# Mutations at the interface of a nanobody and a DUF1488 protein

The starting design is a 117-residue nanobody modelled against a largely helical surface of a DUF1488 domain-containing protein from Burkholderiaceae. All structures and outcomes described here are computed predictions, and none has been measured. Residues are numbered sequentially along each chain, not by an antibody scheme.

Target sequence: MTSKLSINATISADRASVSFVAFTREREIQCNITRKALEQCFWAPAGASDERLLKALSDGYERISARVHRKFLAHPSNSIHLDVMDFSS

Starting design: QVQLQESGGGLVEAGGSLRLSCLGSGLTSRIKRRGWFRQAPGKEREFVASIYVSSGRTNYADSVKGRFTISRDNAKNTVYLQMSSLKPEDTAVYYCAGELRSGLMVWGQGTQVTVSS

Folding the sequences together gives this model.
Amino acid sequence: MTSKLSINATISADRASVSFVAFTREREIQCNITRKALEQCFWAPAGASDERLLKALSDGYERISARVHRKFLAHPSNSIHLDVMDFSS
Amino acid sequence: QVQLQESGGGLVEAGGSLRLSCLGSGLTSRIKRRGWFRQAPGKEREFVASIYVSSGRTNYADSVKGRFTISRDNAKNTVYLQMSSLKPEDTAVYYCAGELRSGLMVWGQGTQVTVSS
């Protein structure tokens, strides 16, 4: 299954983040990734349209979901926030 | 293992041109998309341009469209950024980047471009 087909995502009202749901075994995790992360660490240009921002999320979803899982294992939570520091080398 | 190395940065006058190169080494066949980002002092890193390795399809940030051209030479494992009509606001450290088929990003160390007025 490709990540594009599995992602239902909502851009926040202030357009500063994108919310989506990730799943682990028996659990839904409410996730939020900042626009800055998608623009700085993925392929969204600065000021990207909604379409380009969501495409960057979809194209990078394998890396994004892997980070969600790592953060969940470290600090189990129903809600996980991702920002630039989560993808900085 | 994939490594990327930028070259070609330097000092140039406004209105001038400069070409950056990004040499790939190691397992470069695993790279599906290459591109450039830049970071000016006190600013966040931003996307500049990308190119898909197999198709050659390109994409640009609005701020550089019509002035910058990304291209590739797959035989040399090299991606270029031709910068023209340079402005002082183009001053930044330019990083080349590669997206592996796994989705992992590989980054170069950066090359300084300074555009004087």
């Amino acid at each position: 299954m490709t990540s594009k087909l599995s992602i239902n995502a909502t851009i926040s009202a202030d357009r500063a983040s994108v919310s989506f749901v990730a799943f682990t075994r028996e659990r839904e995790i409410q996730c939020n990734i900042t626009r800055k992360a998608l623009e700085q660490c993925f392929w969204a240009p600065a000021g990207a349209s909604d379409e380009r921002l969501l495409k960057a999320l979809s194209d990078g979803y394998e890396r994004i979901s892997a980070r969600v899982h790592r953060k969940f294992l470290a600090h189990p939570s129903n809600s996980i926030h991702l920002d630039v520091m989560d993808f900085s080398s | 293992q994939v490594q990327l190395q930028e070259s070609g940065g330097g000092l140039v006058e406004a209105g001038g041109s400069l070409r950056l190169s990004c040499l790939g080494s190691g397992l470069t066949s695993r790279i599906k998309r290459r591109g450039w980002f830049r970071q000016a002092p006190g600013k966040e890193r931003e996307f500049v341009a990308s190119i898909y390795v197999s198709s050659g399809r390109t994409n640009y940030a609005d701020s550089v469209k019509g002035r910058f051209t990304i291209s590739r030479d797959n035989a040399k494992n090299t991606v270029y950024l031709q910068m023209s009509s340079l402005k002082p606001e183009d001053t930044a450290v330019y990083y080349c980047a590669g997206e592996l088929r796994s989705g992992l990003m590989v980054w170069g160390q950066g090359t300084q471009v300074t555009v004087s007025s």

Binder residues Arg33, Phe37, Phe47, Ser50, Glu99 and Met105 gather around Trp43, in a loop of the target. Arg33 also forms a salt bridge with target Asp59, and binder Asn59 hydrogen-bonds to target Arg52. In the nanobody framework, Glu44 pairs with target Lys36 and joins Arg45 against target Gln40. Each step is compared with the parent sequence, the best design up to that point.

## Step 1: Arg33 to Leu and Gly35 to Gln

Binding under Arg33 to Leu and Gly35 to Gln, both in CDR1, is predicted to be impaired. In the parent, Arg33 lies against target Trp43 and pairs with target Asp59, while Gly35 grazes the same tryptophan. The variant cannot be placed reliably. Lost charge, added bulk or both may be responsible.

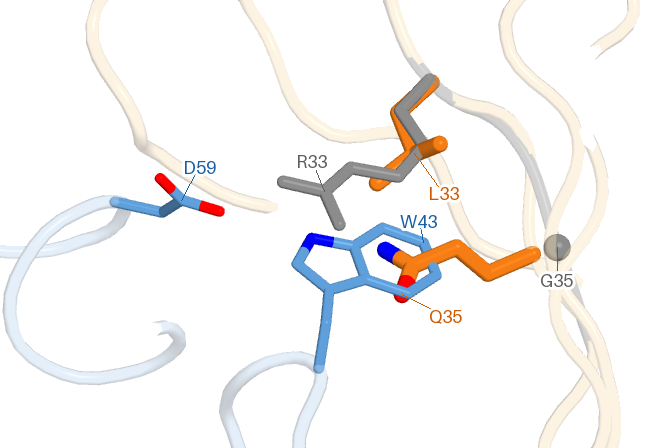
Arg33 to Leu and Gly35 to Gln laid onto the parent's pose, with old side chains gray, new ones orange, and target Trp43 and Asp59 blue. Dashes in these pictures mark polar contacts in a single prediction; the description keeps to bonds found in a majority of the models.

## Step 2: Glu99 to Gln

The sequence containing Glu99 to Gln, in CDR3, is predicted to bind more loosely. Glu99 rests against target Trp43 and hydrogen-bonds to it, whereas the variant has no dependable pose. Glutamine is nearly the same size but neutral, which suggests that the negative charge matters.

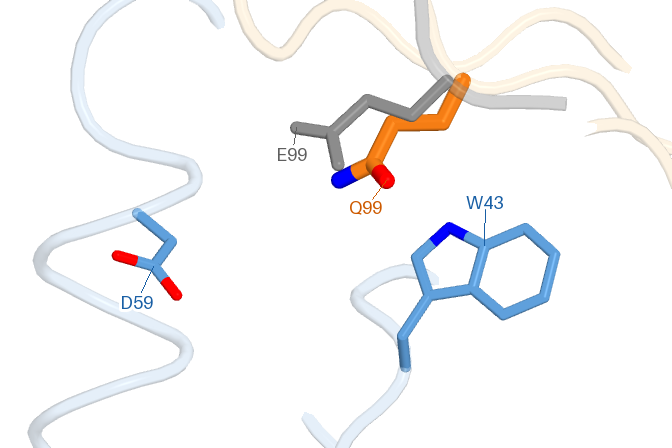
Glu99 to Gln, with target Trp43 and Asp59.

## Step 3: Ser102 to Arg and Leu104 to Asp

With Ser102 to Arg and Leu104 to Asp in CDR3, the prediction is a binder likely tighter than the parent sequence. Arg102 lies against target Glu62, which serine only brushed, and position 104 stays in marginal contact with target Arg63. Both new charges complement their neighbours, although their contributions cannot be separated here. Both mutations are carried forward.

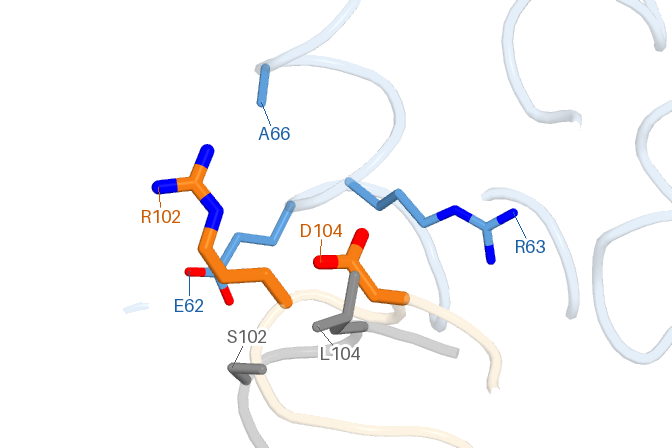
Ser102 to Arg and Leu104 to Asp, with target Glu62, Arg63 and Ala66.

## Step 4: Arg33 to Tyr

Modelled binding under Arg33 to Tyr is severely impaired. Arginine offers both a surface for target Trp43 and a charge for target Asp59. Tyrosine could in principle stack on tryptophan but cannot form the salt bridge, and no reliable complex emerges.

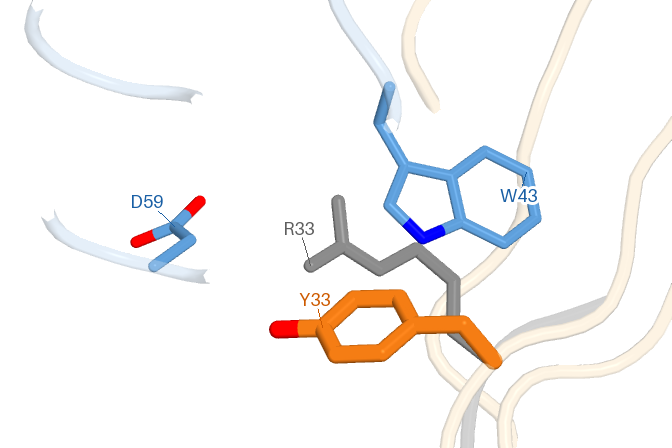
Arg33 to Tyr laid onto the parent's pose, with target Trp43 and Asp59.

## Step 5: Arg33 to Asn and Arg102 to Lys

The sequence containing Arg33 to Asn and Arg102 to Lys is expected to bind more loosely. Asn33 still meets target Trp43, but the salt bridge to target Asp59 is gone. Lys102, although still positive, leaves target Glu62 and finds no lasting partner. Either loss could contribute.

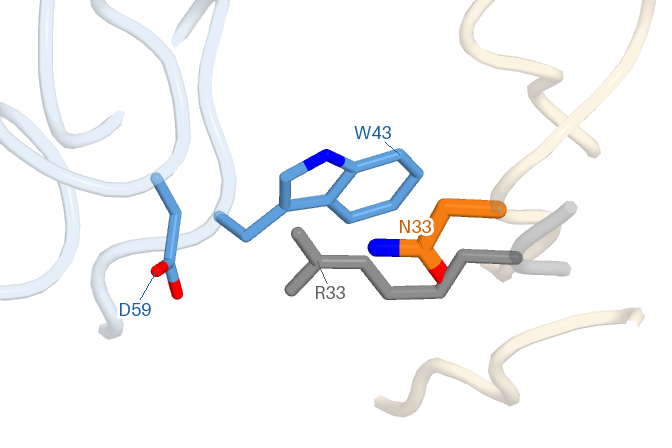
Arg33 to Asn, with target Trp43 and Asp59.

## Step 6: Arg33 to Tyr and Ala97 to Val

Arg33 to Tyr with Ala97 to Val gives a binder predicted to be far looser than the parent sequence. Ala97, at the base of CDR3, only skims target Trp43 in the parent, and the variant's placement is uncertain. Tyrosine alone was already very costly, so losing the bridge to target Asp59 may suffice as an explanation.

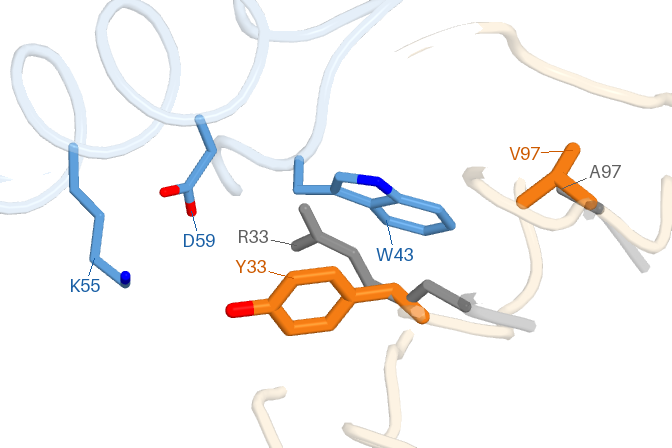
Arg33 to Tyr and Ala97 to Val, with target Trp43, Lys55 and Asp59.

## Step 7: Lys32 to Gly and Arg102 to Ser

Computed binding under Lys32 to Gly and Arg102 to Ser is impaired. Neither residue at CDR1 position 32 holds a steady contact, while the return to serine removes the packing against target Glu62. This is consistent with a useful Arg102, although glycine might also make CDR1 too flexible.

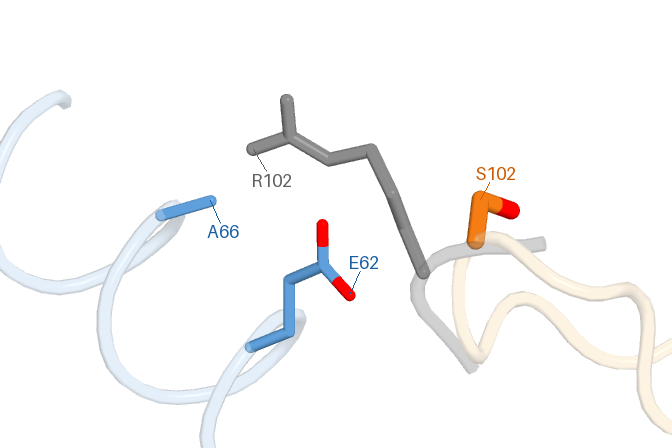
Arg102 to Ser, with target Glu62 and Ala66.

## Step 8: Gly103 to Glu

The sequence containing Gly103 to Glu, in CDR3, is predicted to bind more tightly. Position 103 keeps its backbone hydrogen bond to target Arg63, and the gains appear elsewhere: binder Glu99 forms a salt bridge with target Arg63, and binder Arg101 with target Glu62. Replacing a flexible glycine may settle the loop in a shape that aligns these charges. The mutation is carried forward.

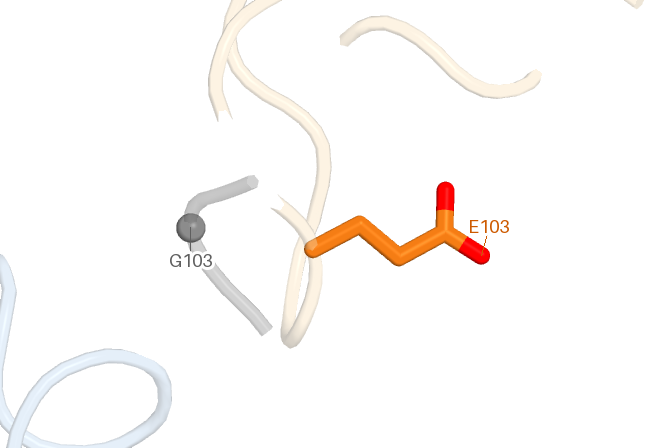
Gly103 to Glu, with the old binder laid onto the new pose and no target residue close enough to draw.

## Step 9: Arg101 to Tyr

With Arg101 to Tyr in CDR3, the modelled binder is likely on par with the parent sequence. The salt bridge to target Glu62 gives way to packing by both Tyr101 and Arg102, while binder Glu44 no longer rests against target Gln40. The gains and losses may roughly cancel, and Arg101 stays.

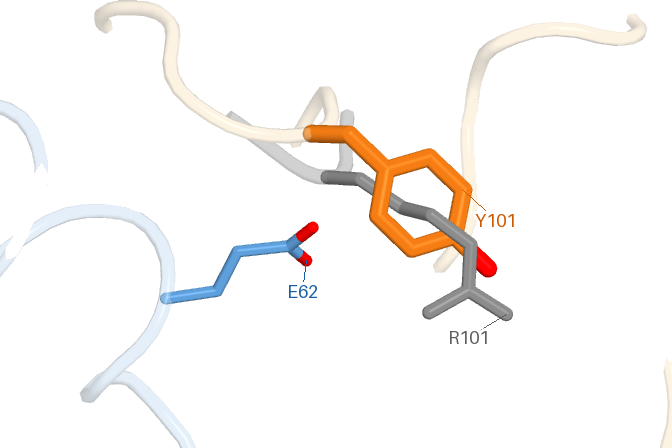
Arg101 to Tyr, with target Glu62.

## Step 10: Ser50 to Asn

Binding under Ser50 to Asn, in CDR2, is predicted to improve. Both residues sit against target Trp43, and binder Arg102 gains contact with target Ala66. The somewhat larger amide may fill the space beside the indole ring better while remaining polar. Asn50 joins the parent sequence.

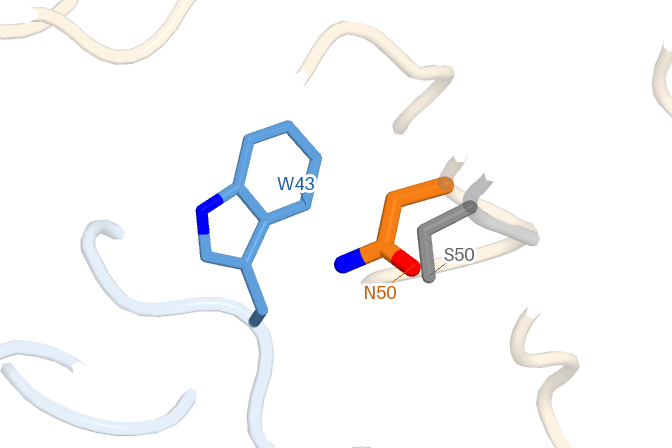
Ser50 to Asn, with target Trp43.

## Step 11: Leu100 to Val

The sequence containing Leu100 to Val is expected to bind with about unchanged tightness. Either side chain at this CDR3 position only grazes target Arg63, so shortening it appears to cost little. The parent keeps leucine.

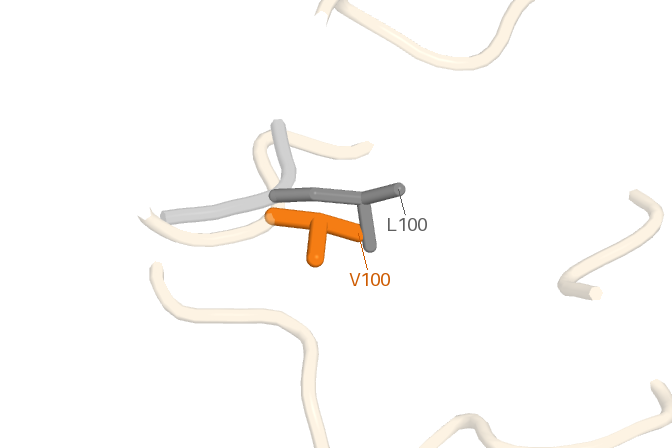
Leu100 to Val, with no target residue near enough to draw.

## Step 12: Leu100 to Asp

Leu100 to Asp yields a binder predicted to be roughly level with the parent sequence. Aspartate stays at the fringe of target Arg63, as leucine did, despite its complementary charge. A new salt bridge between binder Glu103 and target Arg70 brings no clear net benefit, and the mutation is not kept.

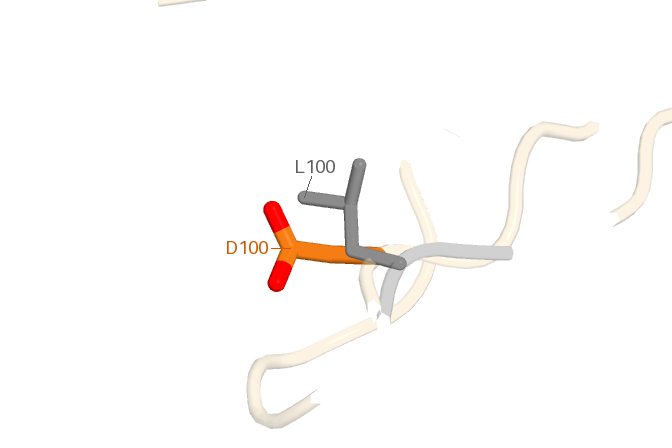
Leu100 to Asp, with no target residue near enough to draw.

## Step 13: Asn50 to Ile

Computed binding under Asn50 to Ile is greatly impaired. Isoleucine still contacts target Trp43, but binder Lys32 loses a hydrogen bond to the backbone of target Asp59, and binder Asp104 leaves target Phe87. A branched, nonpolar side chain may fit this space less well than serine or asparagine and shift the wider interface.

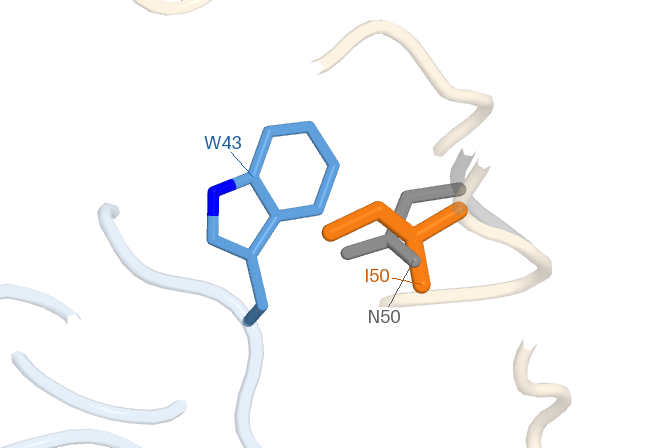
Asn50 to Ile, with target Trp43.

## Step 14: Arg33 to Trp

The sequence containing Arg33 to Trp is predicted to bind far more loosely. It has no trustworthy pose, and its bulky, neutral ring cannot reproduce the salt bridge to target Asp59. As with tyrosine, an aromatic partner for target Trp43 seems a poor substitute for arginine's reach and charge.

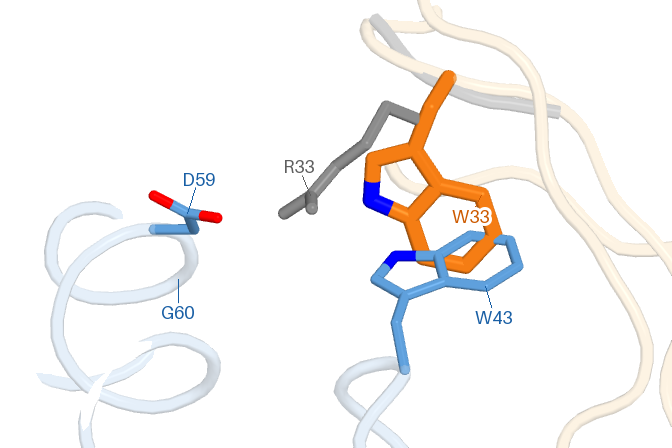
Arg33 to Trp laid onto the parent's pose, with target Trp43, Asp59 and Gly60.

## Step 15: Ala97 to Val and Arg101 to Trp

With Ala97 to Val and Arg101 to Trp, the modelled binder is likely looser than the parent sequence. Val97 closes on target Trp43, and binder Met105 gains contact with target Phe42 and Arg63. Trp101 lies against target Glu62 but gives up the salt bridge there and a backbone hydrogen bond with target Arg63. Binder Lys32 and Arg102 also lose hold of target Asp59 and Ala66, respectively. The added packing apparently fails to repay these losses, though neither mutation can be singled out.

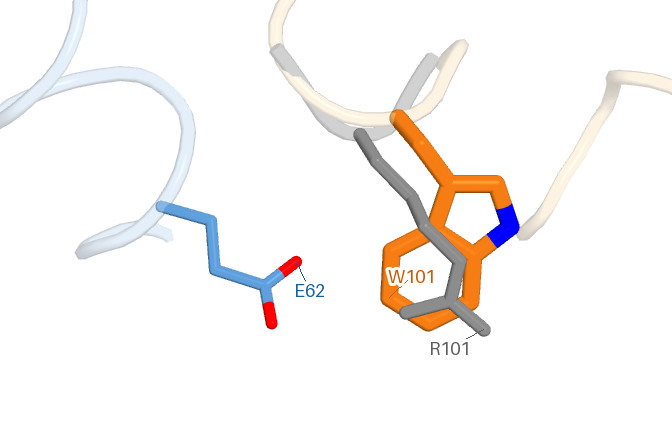
Arg101 to Trp, with target Glu62.

## Step 16: Glu99 to Asp

Binding under Glu99 to Asp is predicted to be impaired. In this parent, Glu99 touches target Trp43 and Arg63 and forms a salt bridge with the latter. Aspartate stays against the tryptophan and hydrogen-bonds to it but loses the arginine, probably because it is one methylene shorter. Binder Arg57 is no longer close to the like-charged target Lys55, yet any relief appears insufficient.

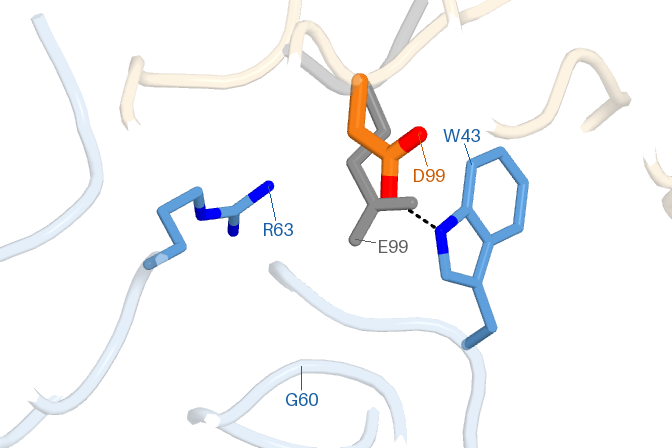
Glu99 to Asp, with target Trp43, Gly60 and Arg63.

## Step 17: Glu99 to Leu

The sequence containing Glu99 to Leu is expected to bind much more loosely. Leucine can neither pair with target Arg63 nor accept a side-chain hydrogen bond from target Trp43, and the complex is poorly defined. Together with the glutamine and aspartate variants, this suggests that both charge and length count here.

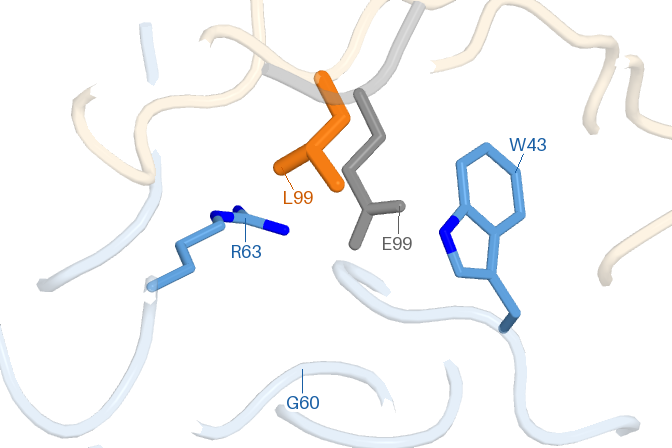
Glu99 to Leu, with target Trp43, Gly60 and Arg63.

## Step 18: Gly35 to Trp

Gly35 to Trp gives a binder predicted to be far looser than the parent sequence. Glycine scarcely contacts target Trp43, and the variant finds no convincing placement. The absence of a side chain probably leaves room for the target's indole ring, which would also fit the earlier result with Gln35.

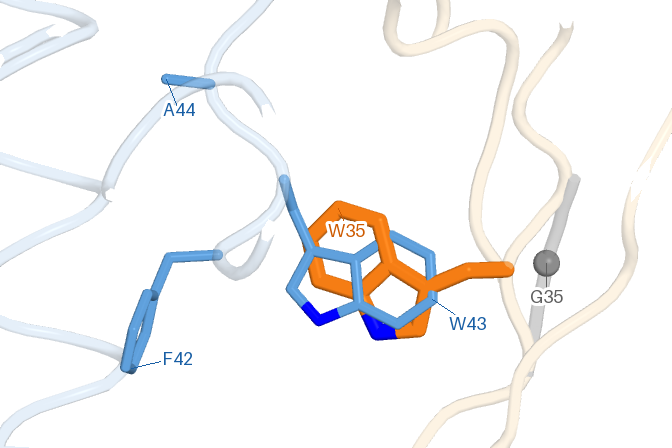
Gly35 to Trp laid onto the parent's pose, with target Phe42, Trp43 and Ala44.

## Step 19: Met105 to Glu

Modelled binding under Met105 to Glu, in CDR3, is severely impaired. Methionine nestles against target Cys41 and Trp43, whereas glutamate forms a salt bridge with target Arg63. Binder Glu103 replaces Arg102 against target Ala66, and binder Lys32 and Arg33 both lose their bonds to target Asp59. The new ion pair seems to come at the expense of nonpolar packing and the seating of CDR1.

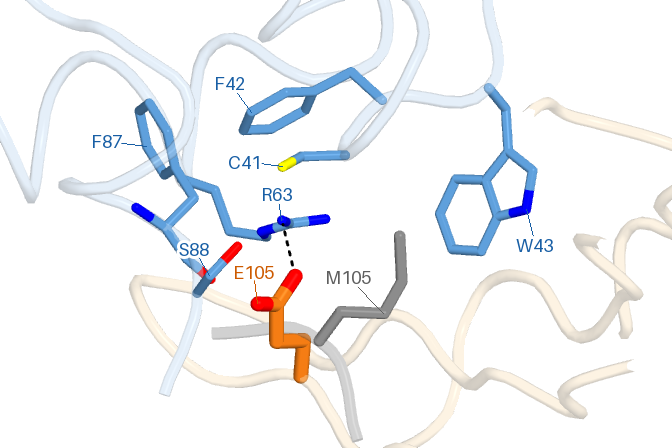
Met105 to Glu, with target residues including Cys41, Trp43 and Arg63.

## The resulting design

The best design is the one reached in step 10. It carries Ser50 to Asn, Ser102 to Arg, Gly103 to Glu and Leu104 to Asp, has a confidently modelled interface, and is predicted to bind far more tightly than the start.

Final design: QVQLQESGGGLVEAGGSLRLSCLGSGLTSRIKRRGWFRQAPGKEREFVANIYVSSGRTNYADSVKGRFTISRDNAKNTVYLQMSSLKPEDTAVYYCAGELRREDMVWGQGTQVTVSS

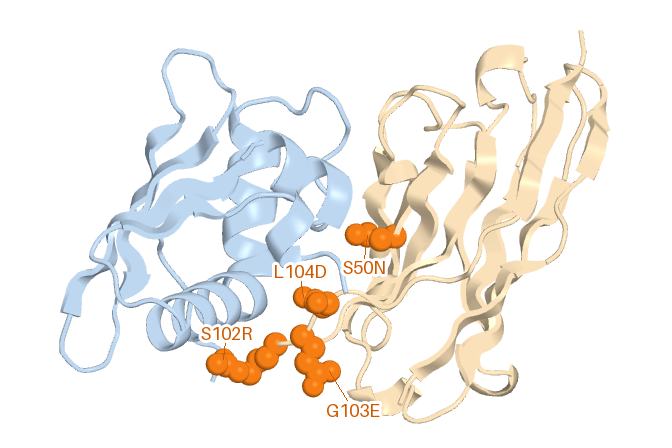
The whole final complex, with the target pale blue, the binder pale orange and the side chains that differ from the start as orange spheres.

The predictions favor a binder that closely surrounds target Trp43 and pairs with the charges beside it. Arginine at binder position 33 reaches target Asp59, and glutamate at 99 reaches target Arg63. Around the tryptophan, the binder does best with glycine at 35, a compact polar asparagine at 50 and a nonpolar methionine at 105. Framework Phe37 and Phe47 also line this site, although neither was varied.

Along CDR3, the predictions favor side chains that complement the target's charged helix. Binder Arg101 pairs with target Glu62, though tyrosine serves about as well. Binder Arg102 lies against target Ala66, Asp104 pairs with target Arg67, and Glu103 may help by shaping the loop. Binder position 100 tolerates both valine and aspartate. The changes to avoid in the binder are aromatic rings at 33, bulk at 35, isoleucine at 50, a neutral or shorter residue at 99, and glutamate at 105.